# Reading an antibody interface on a Roadblock/LAMTOR2 domain

Let's begin with the surface our binder covers. The target is a Roadblock/LAMTOR2 domain-containing protein from the Terrabacteria group, and the patch takes in its N-terminal helix, nearby strands and loops, and the start of another helix. It offers a mix of acidic, polar and hydrophobic side chains.

Here is the target sequence: MELDEILSNLIENVDGAIGAAVGGLDGLLVEQFPADARVPLSSLVAENANLIRNTVNAYKTVLNLGAVGEMIVQSDKVMSYLRPITGDFFLTLVLEPKGNLGKARLMSNEAVRQLKGTLS

Our binder is an antibody Fv, which starts as: VH: QVQLQESGPGLVKPSETLSLTCTVSGGSVGIRGYLWGWIRQPPGKGLEWIGSIDSSGSTDYNPSLKSRVTISVDTSKNQFSLKMNSMTAADTAVYYCARINVTIIYLGGIFPVLRFSYWGQGTLVTVSS VL: QSALTQPPSVSGAPGQRVAISCTGSSAFDALAFTVHWYQQLPRTAPKLLIYGNRIRRSGVPDRFSGSQSGTSASLVITGLQPEDEADYFCQSYVNSLRAIVFGTGTKVTVL

Co-folded model of the target and the binder:
């Protein structure tokens, strides 16, 4: 299954989903869906890569508090749901502010499993 | 799965206009976010991008060909087309249509990233003198 | 006009490693340099092999890998197989020209 198909299925099954992207911890946008999302997914990936690198390092290495499973950033305009995929990649799912976080978490579990099979 | 098929004449006389059509199946040319492109390859040589079109009809062309190329889209037939005027022997090539995926890198600027995700089988166009 | 330069040919015996370079001219911005790779088997259309410098397309064997540094990119084939004999093209985008550019192409020969 191609990366854009995995992302399309994810946002299709989460009420209030605006778009999704796979990013590298180097800030590179690997893939997004939709291609013309109304939010700047490439910019979000770049900023989120910084957040994930710092947070993962802090919890695992500095504080010895284990692996980070997810991160959520809530603004008045969007909710960003962040998942590490592998050591080098992460998922960003962007929702309307009142989007269904429970469903986002559930559907993202499946998406991450599929993405791990494709990414190295 | 998206499939693309080129159609049109395989022989064009010098100075005349090439007209090719690409028929898309398993997907829609009307979906926003993709571009639809034409590429050519002279026999035994490399690949040259000709131009691309989005679902709204907005086009970009290779600067070296821009003066004689027109690309159009017909969403009702799920097709997009190439016209190239003033053909010469140098335009003899295999012509491909393709779907283009677009992403953006955001690093102190906006940098489009474009790749050809699906290709047609290609059609040989010979310009005979 | 901007160019992506590749060696005209590389060769290796079955099981060996070959590498194909793709070097961008000064028209490319090193911070945003992104390369895609296409395999073209004889008398067939090109097919997308690797995109975003390093992401293998679904169904592409893991003996194919890509990398990028500055305005240079590399495609590496390990465990070379007879079916890998093909032409390989890199491709990128020149933002200042709004133009898609293909590399000069590399013929891989399996000895």
């Amino acid at each position: 299954m191609e990366l854009d198909e995995i992302l399309s299925n994810l946002i299709e099954n989460v009420d209030g989903a605006i778009g999704a992207a796979v990013g590298g911890l180097d800030g590179l946008l690997v893939e997004q869906f939709p291609a013309d999302a109304r939010v700047p997914l490439s910019s979000l990936v770049a900023e989120n890569a910084n957040l994930i690198r710092n947070t993962v390092n802090a919890y695992k290495t500095v504080l010895n508090l284990g692996a980070v499973g997810e991160m959520i950033v809530q603004s008045d305009k969007v909710m960003s749901y962040l998942r590490p995929i592998t050591g080098d990649f992460f998922l960003t799912l962007v929702l309307e502010p009142k989007g269904n976080l429970g469903k986002a978490r559930l559907m993202s579990n499946e998406a991450v499993r599929q993405l791990k099979g494709t990414l190295s | 799965q998206v499939q693309l098929q080129e159609s049109g004449p395989g022989l064009v006389k010098p100075s005349e206009t090439l007209s090719l059509t690409c028929t898309v199946s398993g997907g829609s040319v009307g979906i926003r976010g993709y571009l639809w492109g034409w590429i050519r390859q002279p026999p035994g040589k490399g690949l040259e991008w000709i131009g691309s079109i989005d679902s709204s009809g907005s086009t970009d062309y290779n600067p070296s060909l821009k003066s004689r190329v027109t690309i159009s889209v017909d969403t009702s037939k799920n097709q997009f087309s190439l016209k190239m005027n003033s053909m010469t022997a140098a335009d003899t090539a295999v012509y491909y249509c393709a779907r283009i995926n677009v992403t953006i890198i955001y690093l102190g600027g906006i940098f489009p990233v474009l790749r050809f995700s699906y290709w047609g089988q290609g059609t040989l166009v010979t310009v005979s003198s | 006009q901007s160019a992506l330069t590749q060696p005209p040919s590389v060769s290796g015996a079955p099981g060996q490693r070959v590498a194909i370079s793709c070097t961008g001219s000064s028209a490319f911005d090193a911070l945003a340099f992104t390369v895609h790779w296409y395999q073209q088997l004889p008398r067939t259309a090109p097919k997308l092999l690797i995109y975003g410098n390093r992401i293998r397309r679904s169904g592409v064997p893991d003996r194919f890998s890509g990398s990028q540094s500055g305005t240079s990119a590399s495609l590496v084939i390990t465990g070379l197989q007879p079916e890998d004999e093909a032409d390989y093209f890199c491709q990128s985008y020149v933002n200042s020209l709004r133009a898609i550019v293909f590399g000069t192409g590399t013929k891989v020969t399996v000895l």

We follow a ranked series of candidates, comparing each with the parent sequence, meaning the best design so far. All structures and binding changes here come from computation, not measurement. H: and L: mark the binder's heavy and light chains, and target residues take no prefix. Numbering runs sequentially along each chain.

## 1. H:Gly33Lys

Introduced into this binder, H:Gly33Lys is a predicted setback for binding. The edit puts a long, positive side chain into CDR-H1, where glycine has none. Neither version can be placed reliably on the target, so contacts cannot tell us why. We keep glycine.

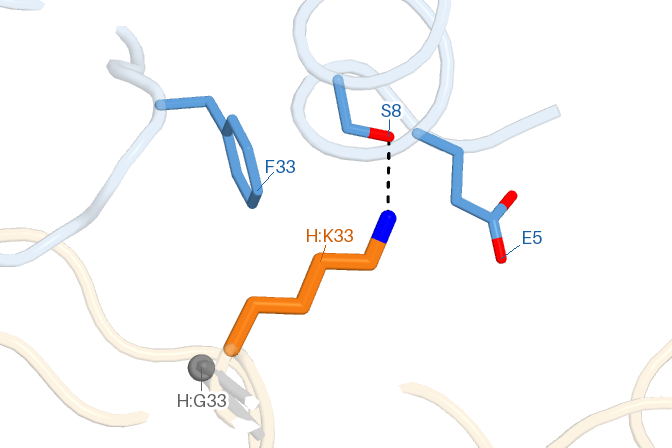
H:Gly33Lys near target Glu5, Ser8 and Phe33, with the old binder laid onto the new pose, the old residue gray, the new orange and the target's residues blue. Each close-up shows one of several predicted models, with close polar atoms joined by dashes; the description keeps to bonds found in a majority of the models.

## 2. H:Arg115Lys

Predicted binding by the H:Arg115Lys candidate trails that of the parent sequence. This CDR-H3 edit keeps the positive charge but trades a broad guanidinium group for a compact amine. The binding geometry is uncertain both before and after, leaving the cause open, and arginine stays.

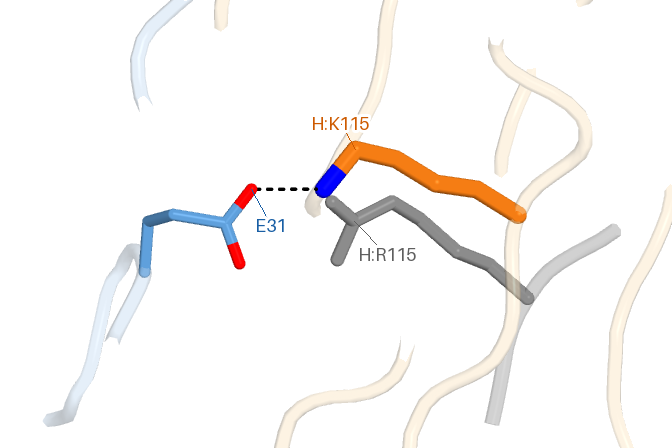
H:Arg115Lys beside target Glu31.

## 3. H:Thr103Asn

H:Thr103Asn leaves the binder's modelled hold on the target far tighter than the parent sequence's. With threonine at this CDR-H3 position, the binder has no dependable placement. With asparagine, it settles: the new residue lies against target Leu29, Glu31 and Gln32, and hydrogen bonds to Glu31 and the backbone of Gln32.

Why might so small a change matter? Asparagine's amide reaches farther than threonine's hydroxyl and has separate donor and acceptor groups, which plausibly suits this strand. We carry the edit forward.

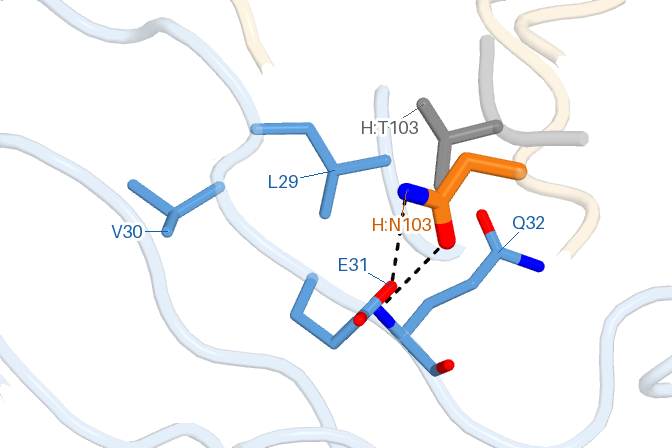
H:Thr103Asn alongside target Leu29, Val30, Glu31 and Gln32.

## 4. H:Arg115Tyr

Think of H:Arg115Tyr as an upgrade to predicted binding. Arginine forms salt bridges with target Asp4 and Glu31. Tyrosine gives these up, instead resting against Glu31 and hydrogen bonding to it. Elsewhere, H:Asn101 gains a hydrogen bond to Glu31, and L:Ser58 gains hydrogen bonds to Glu2.

Notice that an acidic patch does not need a positive partner at every position. The ring may simply fit better and let other residues engage. This edit joins the parent sequence.

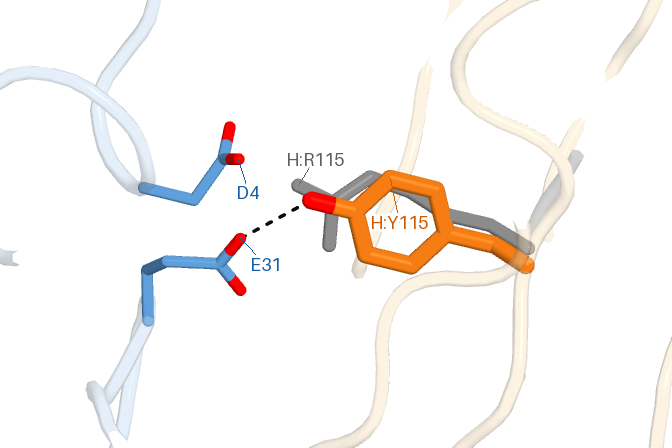
H:Arg115Tyr with target Asp4 and Glu31.

## 5. L:Tyr51Ile and L:Ser58Leu

Relative to the parent sequence, the candidate with L:Tyr51Ile and L:Ser58Leu is expected to bind far worse. Beforehand, the framework tyrosine leans on target Leu3, while the CDR-L2 serine hydrogen bonds to Glu2. Afterward, the binder cannot be positioned with confidence. Losing the aromatic ring or the serine hydroxyl could be responsible, but this pair cannot separate them. Neither edit is kept.

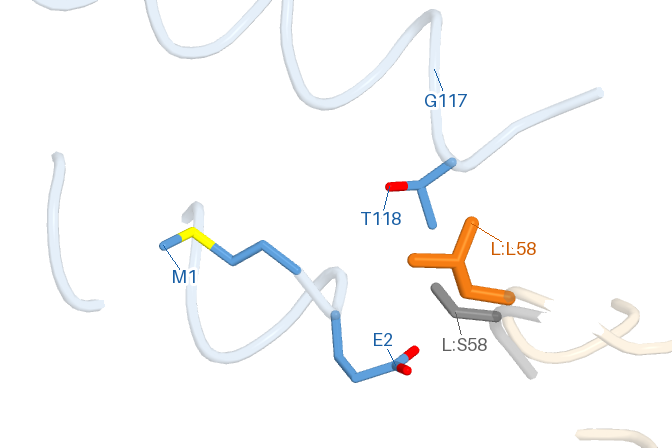
L:Ser58Leu near target Met1, Glu2, Gly117 and Thr118, with the variant laid onto the earlier design's pose.

## 6. H:Gly33Asp

Introduced into this binder, H:Gly33Asp is a large setback for computed binding. Glycine only grazes target Ala35, yet with aspartate no trustworthy arrangement of the complex remains. Adding negative charge near an acidic surface could hurt. But lysine also loses here, in the starting design, so a shared explanation may be that the loop needs glycine's small size or flexibility. Glycine stays.

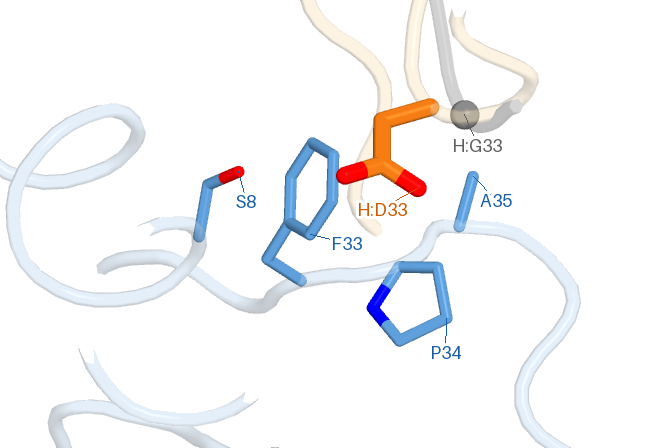
H:Gly33Asp near target Ser8, Phe33, Pro34 and Ala35, with the variant overlaid on the earlier design's pose.

## 7. H:Tyr118Arg

Modelled binding by the H:Tyr118Arg candidate falls behind that of the parent sequence. This CDR-H3 tyrosine lies against target Glu5 and hydrogen bonds to it, whereas arginine makes a salt bridge there. H:Ile31 also gains packing with Phe33, and L:Arg57 a salt bridge with Asp4.

Against that, H:Asn101 loses its hydrogen bond to Glu31, H:Tyr115 its packing with Glu31, and L:Ile55 its contact with Phe89. The new charge pairs apparently fail to repay those losses, so we keep tyrosine.

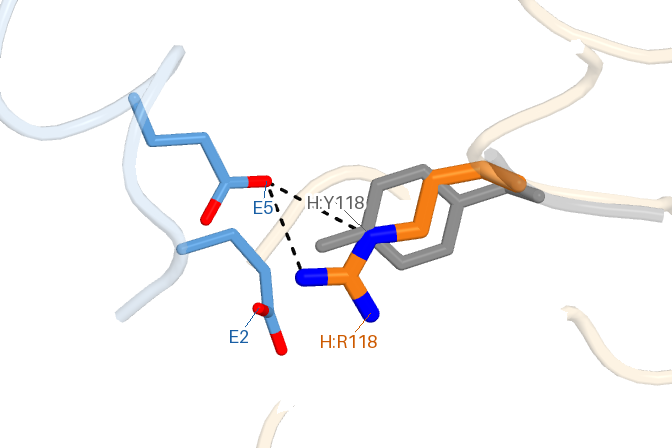
H:Tyr118Arg with target Glu2 and Glu5.

## 8. L:Ile55Phe

L:Ile55Phe leaves the predicted hold on the target about as it is in the parent sequence. Both side chains, in CDR-L2, nestle against target Val30 and Phe89, suggesting that this hydrophobic spot accepts either shape. H:Ile31 picks up packing with Phe33 and H:Ile105 with Leu29, without clear benefit. The edit is not carried forward.

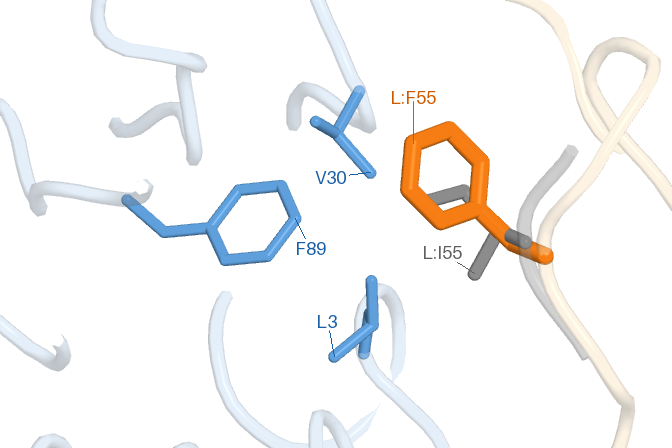
L:Ile55Phe among target Leu3, Val30 and Phe89.

## 9. H:Ile31Tyr and H:Ile104Leu

Think of H:Ile31Tyr with H:Ile104Leu as a roughly neutral pair for computed binding. In CDR-H1, isoleucine merely brushes target Phe33, while tyrosine spreads across Ser8, Glu12 and Phe33 and hydrogen bonds to Glu12. In CDR-H3, leucine preserves isoleucine's backbone hydrogen bonds to Gln32 and Ser42.

Meanwhile, H:Arg99 loses its salt bridge with Glu5. Gains and losses may cancel, though we cannot judge either edit alone. The parent sequence stands.

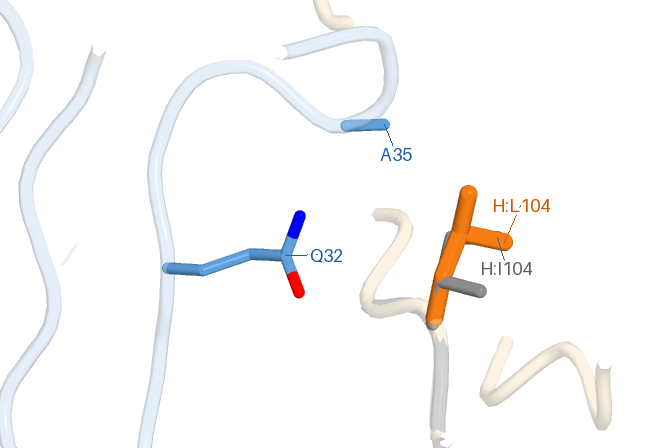
H:Ile104Leu near target Gln32 and Ala35.

## 10. L:Tyr51Met

Relative to the parent sequence, L:Tyr51Met is predicted to bind far worse. Methionine still meets target Leu3, as tyrosine does, and the losses appear in the heavy chain. H:Tyr34 loses packing with Asp4, H:Tyr115 loses packing with Glu31, and H:Asn101 no longer hydrogen bonds to Glu31. We might infer that this framework tyrosine helps position the heavy-chain loops. We retain it.

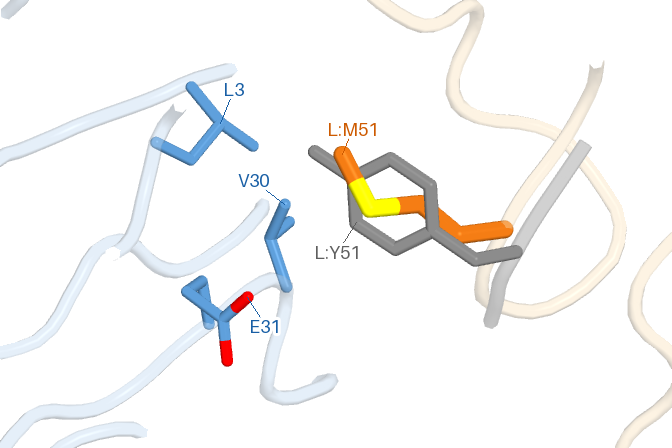
L:Tyr51Met with target Leu3, Val30 and Glu31.

## 11. L:Tyr51Asp

Introduced into this binder, L:Tyr51Asp is a setback for modelled binding. In place of a ring against target Leu3, we get a negative charge close to Glu31, and H:Asn101 again loses its hydrogen bond to that residue.

Repulsion may contribute, but uncharged methionine suffers a larger setback, an order the contacts do not fully explain. The likelier common cause is the missing tyrosine, which we keep.

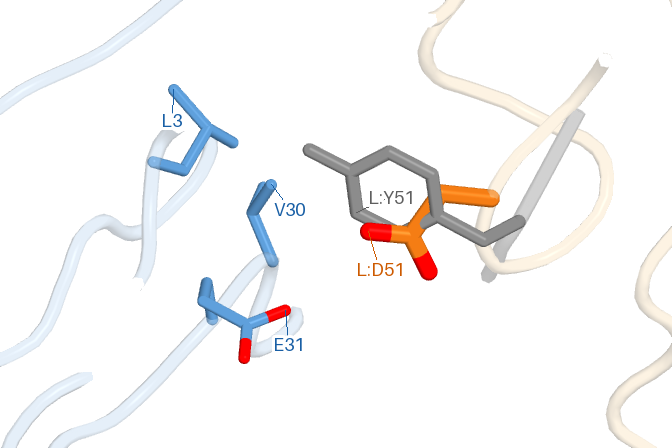
L:Tyr51Asp beside target Leu3, Val30 and Glu31.

## 12. H:Tyr106Pro and L:Ser58Thr

With H:Tyr106Pro and L:Ser58Thr together, expected binding trails far behind that of the parent sequence. The CDR-H3 tyrosine rests on target Pro40 and makes a backbone hydrogen bond to Ser42, while the serine bonds to Glu2. After the edits, the binder's position is unresolved.

Proline removes a backbone NH and restricts the loop, making it a reasonable suspect, but threonine's added branch is not tested alone. We take neither.

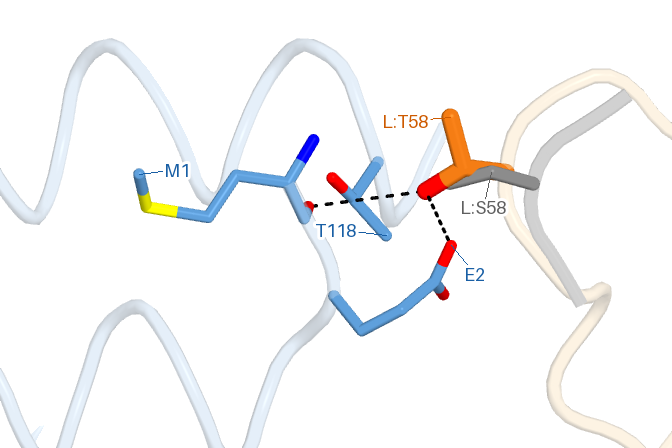
L:Ser58Thr near target Met1, Glu2 and Thr118.

## 13. L:Ser58Asn

L:Ser58Asn leaves the computed hold on the target much the same as the parent sequence's. Asparagine keeps the backbone hydrogen bond to target Glu2 but lacks serine's side-chain bond. That suggests the hydroxyl is dispensable, and cautions us against blaming its loss for candidate 5. Serine remains.

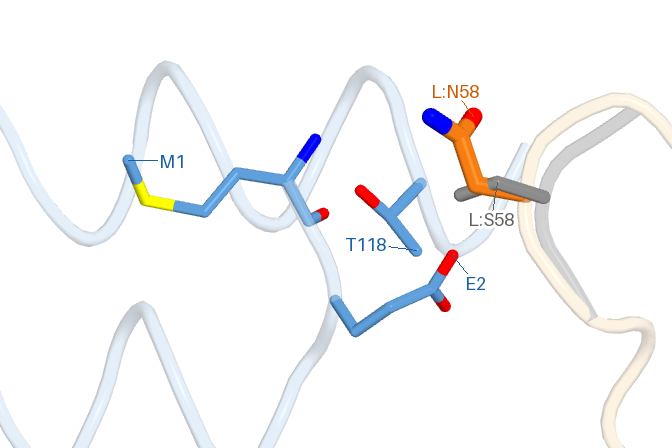
L:Ser58Asn with target Met1, Glu2 and Thr118.

## 14. H:Ile31Lys and H:Ile105Leu

Think of H:Ile31Lys with H:Ile105Leu as an upgrade to predicted binding. Where H:Ile31 only skims target Phe33, lysine lies against that ring, hydrogen bonds to Ser8 and forms a salt bridge with Glu12. Its hydrocarbon stem and charged tip seem well matched to this mixed surface.

In CDR-H3, H:Ile105 has just a glancing contact with Ser42, whereas leucine sits against Leu29. Either edit could help, so the credit belongs to the pair, and we keep both.

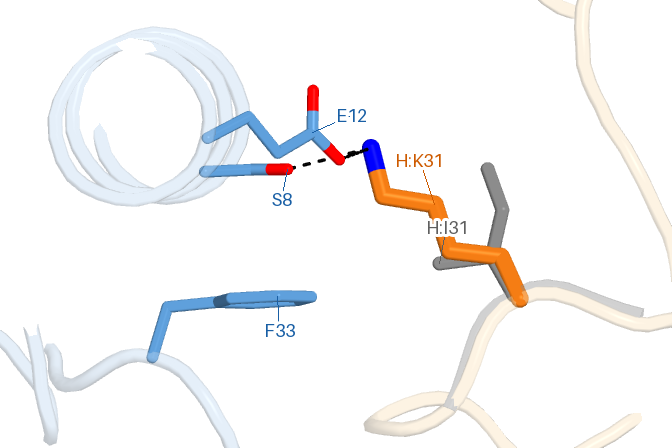
H:Ile31Lys with target Ser8, Glu12 and Phe33.

## What this target wants

The best design overall is candidate 14, which carries H:Ile31Lys, H:Thr103Asn, H:Ile105Leu and H:Arg115Tyr. It is predicted to bind far better than the start, through a confidently modelled interface.

Its sequence is: VH: QVQLQESGPGLVKPSETLSLTCTVSGGSVGKRGYLWGWIRQPPGKGLEWIGSIDSSGSTDYNPSLKSRVTISVDTSKNQFSLKMNSMTAADTAVYYCARINVNILYLGGIFPVLYFSYWGQGTLVTVSS VL: QSALTQPPSVSGAPGQRVAISCTGSSAFDALAFTVHWYQQLPRTAPKLLIYGNRIRRSGVPDRFSGSQSGTSASLVITGLQPEDEADYFCQSYVNSLRAIVFGTGTKVTVL

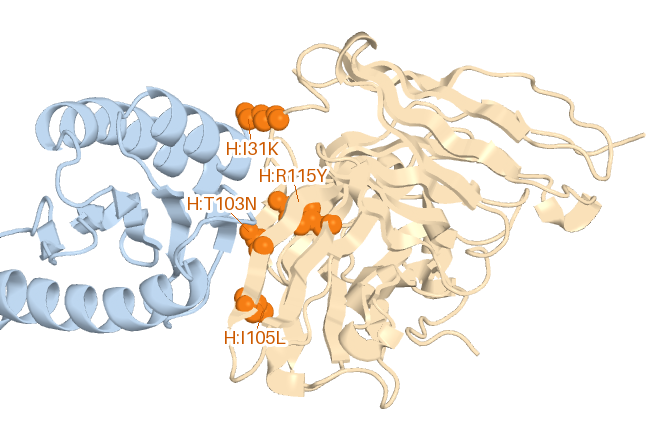
The whole final complex, with the target pale blue, the binder pale orange and the side chains that differ from the start as orange spheres.

So what do the predictions favor? At the center, they favor neutral hydrogen-bonding side chains around target Glu31: H:Asn103 above all, with H:Tyr115 and H:Asn101. Next along CDR-H3, H:Ile104 and H:Tyr106 supply backbone hydrogen bonds, and hydrophobic H:Leu105 covers Leu29.

Around that center, the favored design pairs positive residues with target acids: H:Lys31 with Glu12, H:Arg32 with Asp36, H:Arg99 with Asp4 and Glu5, L:Arg54 with Asp26, and L:Arg57 with Glu2. There is some latitude in CDR-L2, where L:Ile55 tolerates phenylalanine and L:Ser58 tolerates asparagine.

The predictions disfavor charged replacements for H:Gly33, the loss of L:Tyr51 and, less certainly, proline in place of H:Tyr106. They also warn against choosing by charge alone: at both H:Tyr115 and H:Tyr118, a tyrosine that lies against a target glutamate and hydrogen bonds to it is predicted to bind better than a salt-bridging arginine.